Client: The target is a DUF4398 domain-containing protein from Acinetobacter dispersus, possibly just one domain of it, and the site lies on its helices. My binder is a nanobody, numbered sequentially along the chain.

Target sequence: MEFQVKKAVILTLIFFLIGCHNSELKRLNNDLKNLEQKEQELAKEAEKAVENCDNAVQKFKDEEKQNKDNAQEFAKAAAEICQSSVDYKEKQLEVAEKILLVQVEIIAEESKGK

Starting nanobody: QVQLQESGGGLVQAGGSLRLSCAASGSISPRSLTTWYRQAPGKQREWVATMYSGGGGIYASSVEGRFTLSRDNAKNTVYLQMNSLKPEDTAVYYCNLSLGGEEYWGQGTQVTVSS

Predicted structure:
């Protein structure tokens, strides 16, 4: 009687732990998928921001050639626009780091199943 | 409140090099814009270069290719490396930091380039 109850309790605990493990892997894989989508969206925005920066720098160069007195205003505007491209690059690096961390967590969680 | 301390000026022969430093007190956003200006005696202040974060810069055509901006984030310091110096580069160089509409100025450092 007690042996069968202890065996049933042990099997119930093992089944619960397997369910928690599978649920954690599903969460981690979902997190990875969301981060990869964010990475792709950031790459698109970063490309646009680089184009805007390049255009602003070219406008500064054109204005400097025509009238050096206005160059400072266009250089500052270009620097502010180009700051946005650096901001997106930094966000891309942050997301890439998070992706690596989640990938490590997935590997570690898979090792528990072995 | 941010305070800027400039250094690295001096007397140098034409063709020589100097590195100016602009050290900021306190914690400054890396997204701040750092601008170098210069003012020769009897002339209006002239924009030289503006740095945005990540080490990218926009340079006046008179210094492009000779001057290079850089940053050491651990030291809150922006550098202006000045190579191939010419007598017309002689001026007091000022560091300006712009963040969210606030501007901060250094005291200036003298650069003198002899022919």

Consultant: Every structure and outcome I describe is a computed prediction, and real binding may differ. On the target, F60 and the small A75, A78 and A79 form a nonpolar patch, bordered by polar residues such as E64, Q72, E80, Q83 and D87. The starting nanobody, our current lead, meets it with both loops and framework.

Client: What about R31L/L33W/Y52V/I58D? Binder R31 forms salt bridges with target D87 and E90, while L33, Y52 and I58 gather around target A79.

Consultant: That is predicted to be very harmful. No reliable binding arrangement emerges, so any reason is an inference: leucine cannot keep the salt bridges, and aspartate brings a charge to a nonpolar patch.

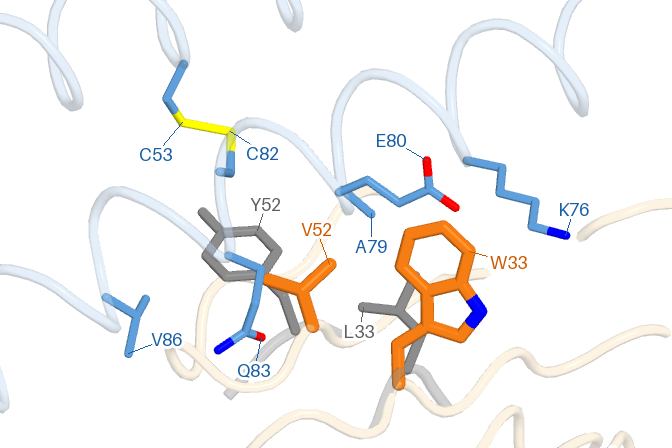
L33W and Y52V overlaid on the earlier pose near target A79 and Q83, with old side chains gray, new ones orange and target residues blue. Dashes in these pictures mark polar contacts in a single prediction; a bond that most other predictions lack is treated as absent in the text.

Client: And R31Q/Y52M/I58W/S98Y? Besides R31's salt bridges, Y52 lies against target A79, C82, Q83 and V86, I58 covers F60 and the alanines, and S98 grazes K76.

Consultant: The prediction is strongly harmful, and the binder's placement is uncertain. Tryptophan may be too bulky for the space isoleucine fills, though the other replacements could contribute.

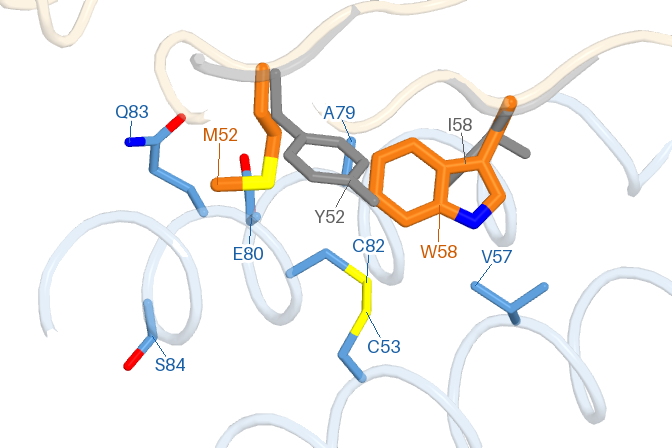
I58W and Y52M superimposed on the earlier pose beside target V57, A79 and C82.

Client: How does L33Y/I58L fare? L33 rests on target A79 and E80, and I58 on the nonpolar patch.

Consultant: It is predicted to be harmful. There is no dependable pose, so contacts cannot explain why. Tyrosine adds bulk and leucine moves a side-chain branch, but their effects cannot be separated.

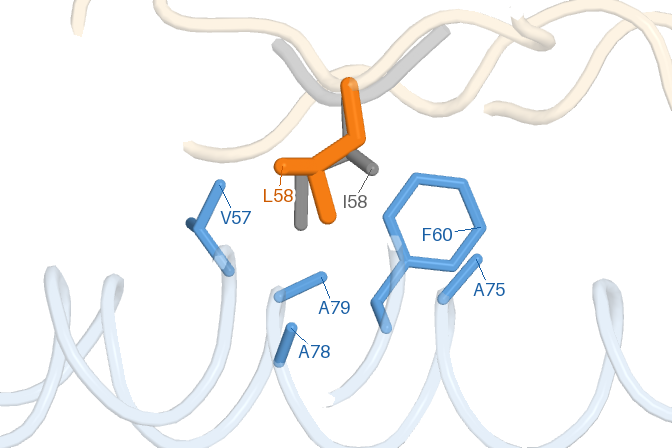
I58L beside target V57, F60 and A75.

Client: Consider T50V/I58W/Y59D/E103V. T50 touches target A79 alongside I58, Y59 brushes target F60 and E64, and E103 pairs with target K76.

Consultant: Harmful is the prediction here too, with the docking unresolved. Valine at 103 cannot form a salt bridge, aspartate might repel target E64, and tryptophan may crowd the patch.

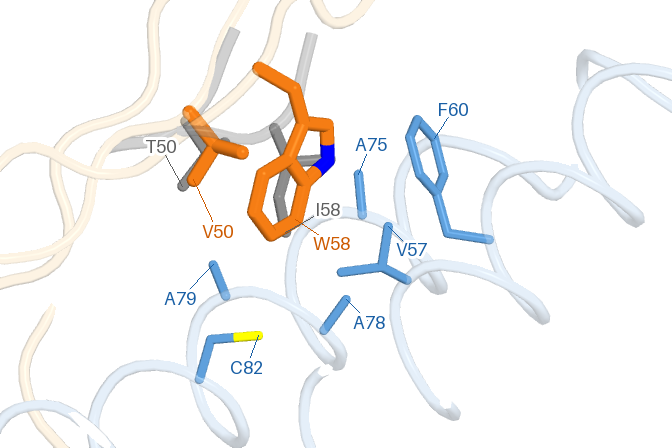
I58W and T50V near target F60, A75 and A79.

Client: What of L33W/Y52F/I58W/Y59H? L33, Y52 and I58 all contact target A79, while Y59 only skims F60 and E64.

Consultant: This variant is predicted to be severely harmful and has no clear placement. Alanines offer a shallow surface, which may not accommodate large tryptophan rings at both 33 and 58.

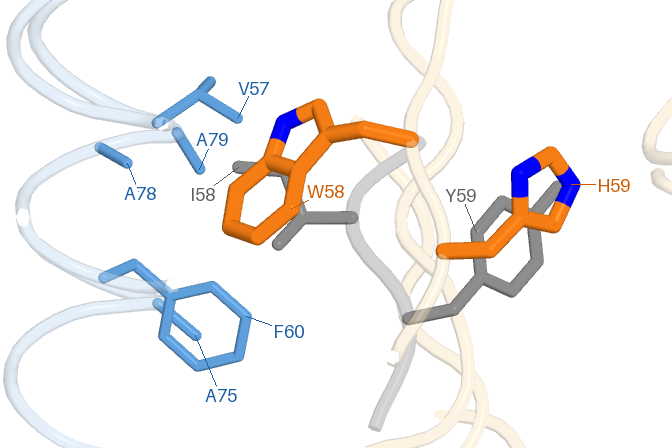
I58W and Y59H with target V57, F60 and A78.

Client: Suppose we take Y52F/S53D. Y52 lies along the target helix from A79 to V86, and S53 hydrogen-bonds to target Q83.

Consultant: The pair is expected to be harmful. Its new contacts are uncertain, but phenylalanine gives up a hydroxyl, and aspartate may sit poorly near the acidic end of the site.

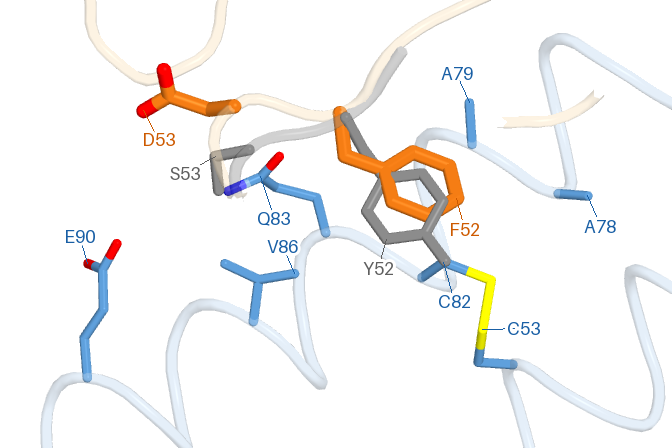
Y52F and S53D near target Q83, V86 and E90.

Client: And Y52F/I58L/L99W/E102R? Y52 and I58 flank target A79, whereas L99 and E102 in CDR3 make no lasting contact.

Consultant: That combination is predicted to be harmful. Without a trustworthy pose, I cannot tell whether the modest interface changes or the added bulk and reversed charge in CDR3 matter more.

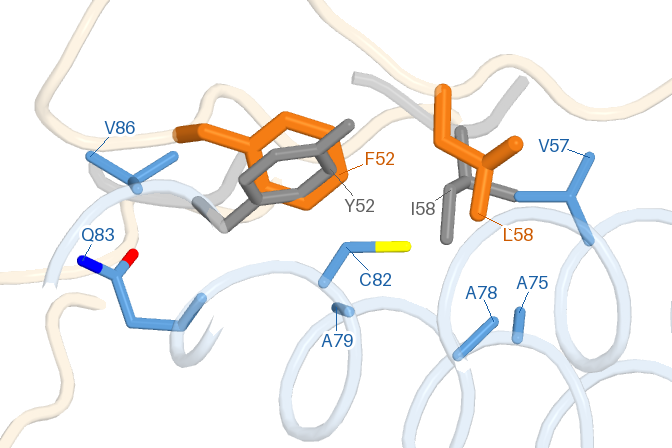
I58L and Y52F beside target A75, A79 and C82.

Client: What happens with T50P/S53G/Y59D/S98G? T50 meets target A79 and S53 bonds to Q83, while Y59 lightly touches F60 and E64, and S98 grazes K76.

Consultant: It is predicted to be very harmful, leaving no settled pose. Proline removes a backbone hydrogen-bond donor and glycines add flexibility, so the binding surface may lose its shape.

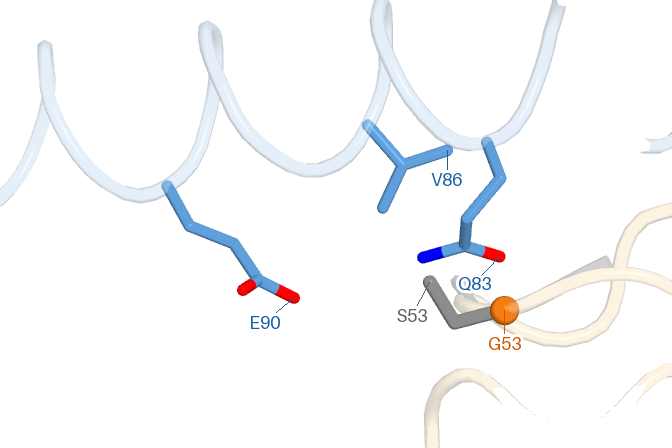
S53G near target Q83, V86 and E90.

Client: How about L33I/Y52L/S53T/S98K? L33 contacts target A79 and E80, Y52 and S53 share target Q83, and S98 sits at the edge of K76.

Consultant: A strongly harmful effect is predicted, so the starting design remains the current lead. The pose is uncertain, but branching near the backbone at 33 and 53 may disturb the fit, and lysine could repel target K76.

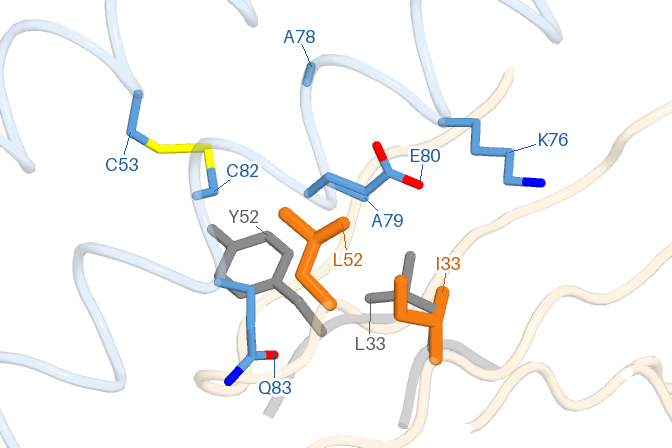
Y52L and L33I overlaid on the earlier pose by target A79, E80 and C82.

Client: What about P30S/L33M/G54N/I58L? P30 and G54 have no steady partner, L33 lies on target A79 and E80, and I58 covers F60 and the alanines.

Consultant: This is predicted to be helpful and becomes the current lead. M33 keeps the old contacts and reaches target Q83, N54 meets V86, and L58 shifts to V57 and F60. Binder R45 and W47 gain backbone hydrogen bonds to target Q72. Wider coverage probably helps, but no single replacement earns the credit, and I58L also appears in harmful variants.

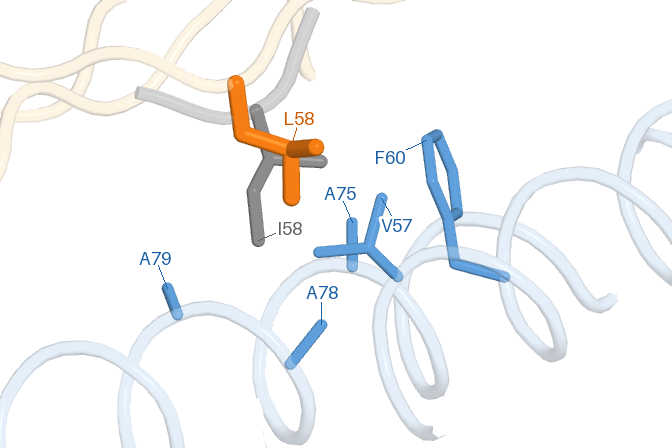
I58L among target V57, F60, A75 and A78.

Client: From that lead, what does M33Y/Y52W do? M33 touches target A79, E80 and Q83, and Y52 now rests on A79 and C82.

Consultant: The pair is predicted to be helpful, and both carry forward. Y33 lies on target A79 and E80 and hydrogen-bonds to E80, while W52 covers A79, C82 and Q83. The framework trades its backbone bonds to target Q72 for packing on A71 and Q72, and binder T50 leaves A79. Tyrosine plausibly suits this border, offering a ring to alanine and a hydroxyl to glutamate. Since L33Y/I58L fares poorly, its surroundings seem to matter.

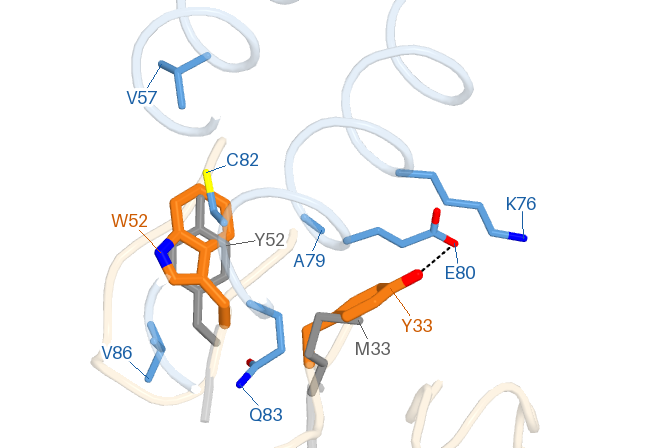
Y52W and M33Y with target A79, E80, C82 and Q83.

Client: And W52M/E102K? W52 sits on target A79, C82 and Q83, and E102 has no regular contact.

Consultant: That is predicted to be harmless, making essentially no difference, so the current lead stays. M52 reaches target V57, A78, A79 and C82, while K102 remains unengaged. Binder R31 and S61 gain hydrogen bonds to target Q83 and K68, but S53 loses its bonds to Q83 and N54 leaves V86. The gains and losses may cancel.

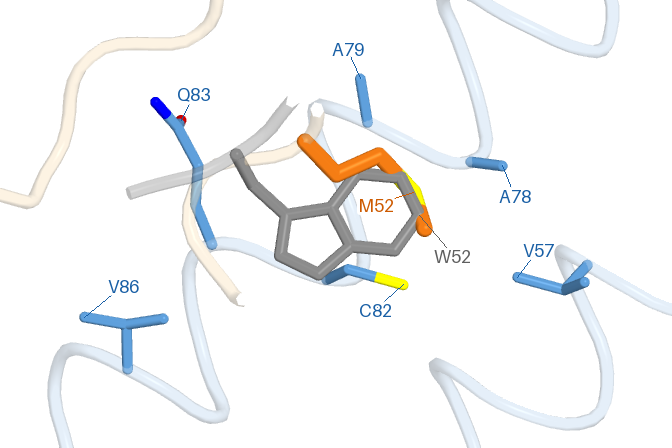
W52M beside target V57, A78, A79 and C82.

Client: What of W52F/G56R/L99W/G100R? Only W52 has steady contacts, again with target A79, C82 and Q83.

Consultant: It is predicted to be very harmful. Yet F52 covers target V57, A78, A79 and C82, R56 forms a salt bridge with target D54, and W99 touches Q83, although R100 finds no partner. Binder R31 moves from target D87 to Q83, and S53 loses a backbone bond to Q83. These contacts do not explain so large a setback.

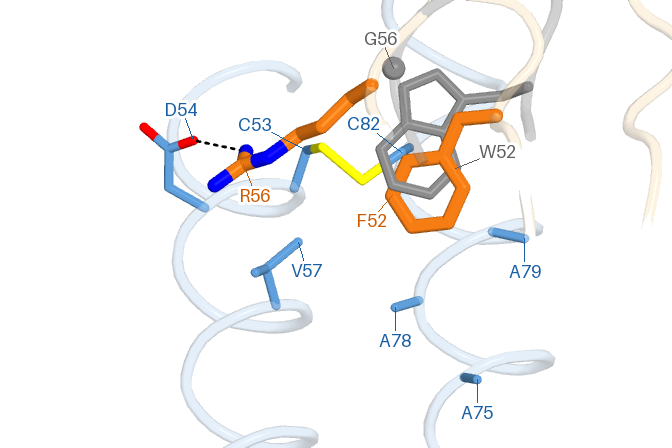
W52F and G56R near target D54, V57 and C82.

Client: Consider S32E/Y33R/N54F/L58S. S32 grazes target Q83, Y33 bonds to E80, N54 touches V86, and L58 covers V57, F60 and A75.

Consultant: The prediction is severely harmful, with no credible pose. Serine is probably too small and polar to cover target F60, and arginine may not reproduce the packing of tyrosine's ring.

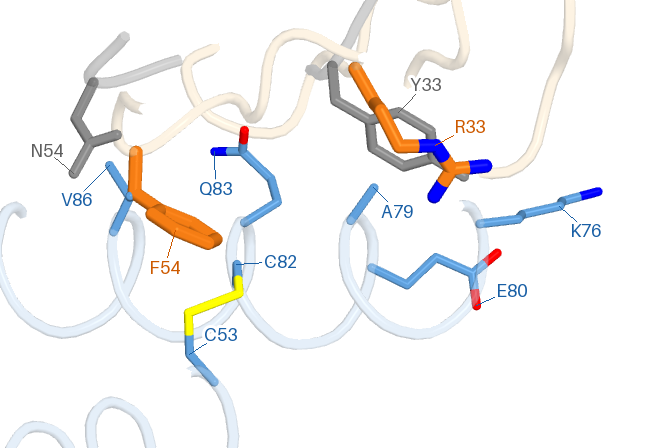
Y33R and N54F superimposed on the earlier pose near target A79, E80 and V86.

Client: How does R31H/W52M/G56Q/S98N do? In the current lead, R31 simply rests against target D87, W52 covers A79, C82 and Q83, and G56 and S98 lack steady contacts.

Consultant: It is predicted to be helpful and takes over as the current lead. H31 hydrogen-bonds to target Q83 and D87, with a backbone bond and packing at Q83 too. M52 spreads over V57, A78, A79 and C82, Q56 only brushes V57, and N98 stays unengaged. Binder S61 gains target K68, while S53 loses its bonds to Q83 and Y37 its packing on Q72. Because W52M/E102K changes little, histidine is a plausible contributor, though no variant isolates it.

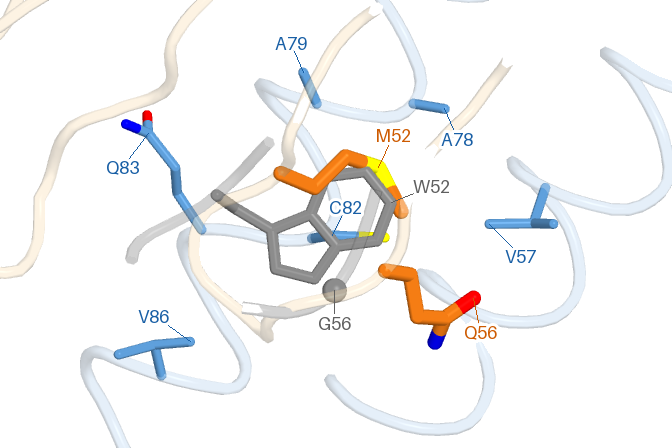
W52M and G56Q with target V57, A78 and C82.

Client: And Y33L/S53E? Y33 lies against target A79, E80 and Q83 and bonds to E80, while S53 just skims C82, Q83 and V86.

Consultant: That is predicted to be strongly harmful, and the current lead stands. No reliable pose remains. Leucine cannot supply tyrosine's hydrogen bond, and glutamate may be repelled by target D87 and E90.

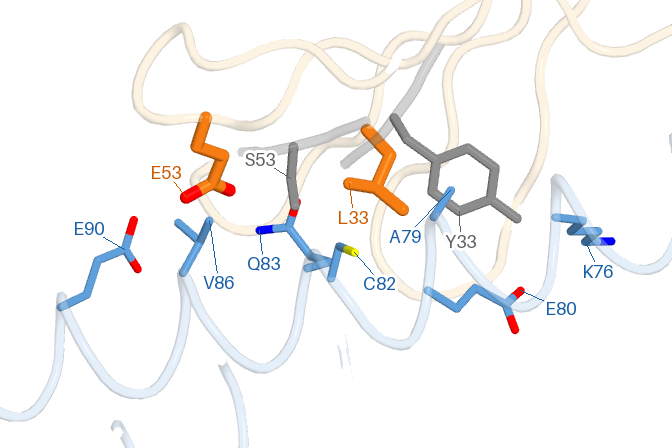
Y33L and S53E near target E80, Q83 and E90.

Client: Which design is best overall?

Consultant: The one carrying P30S/R31H/L33Y/Y52M/G54N/G56Q/I58L/S98N. It is predicted to be far better than the start, with a confidently modelled interface.

Final sequence: QVQLQESGGGLVQAGGSLRLSCAASGSISSHSYTTWYRQAPGKQREWVATMMSNGQGLYASSVEGRFTLSRDNAKNTVYLQMNSLKPEDTAVYYCNLNLGGEEYWGQGTQVTVSS

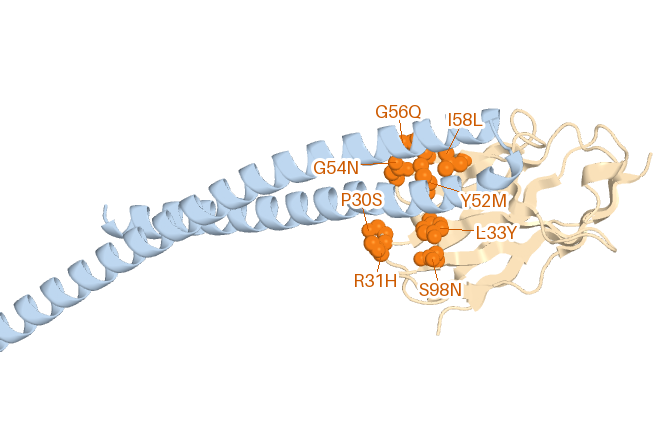
The whole final complex, with the target pale blue, the binder pale orange and side chains that differ from the start as orange spheres.

Client: So what does this target want from a binder?

Consultant: The predictions favor a nonpolar center ringed by hydrogen bonds. In the center, flexible M52 covers target V57, A78, A79 and C82, although tryptophan also serves there. Medium-sized L58 meets target F60 and A75, and the aromatic framework residue W47 spans F60, A71, Q72 and A75.

Around the rim, they favor hydrogen-bonding residues: Y33 for target E80, H31 for Q83 and D87, S30 for E90, and S61 for E64 and K68. The binder's own E64 lies near target E64, a possible remaining repulsion.

They disfavor variants with aspartate, serine or tryptophan at binder position 58, acidic residues at 53 or 59, or tryptophan at 33 or 99. Every replacement comes with others, so these preferences apply most safely to the combinations described.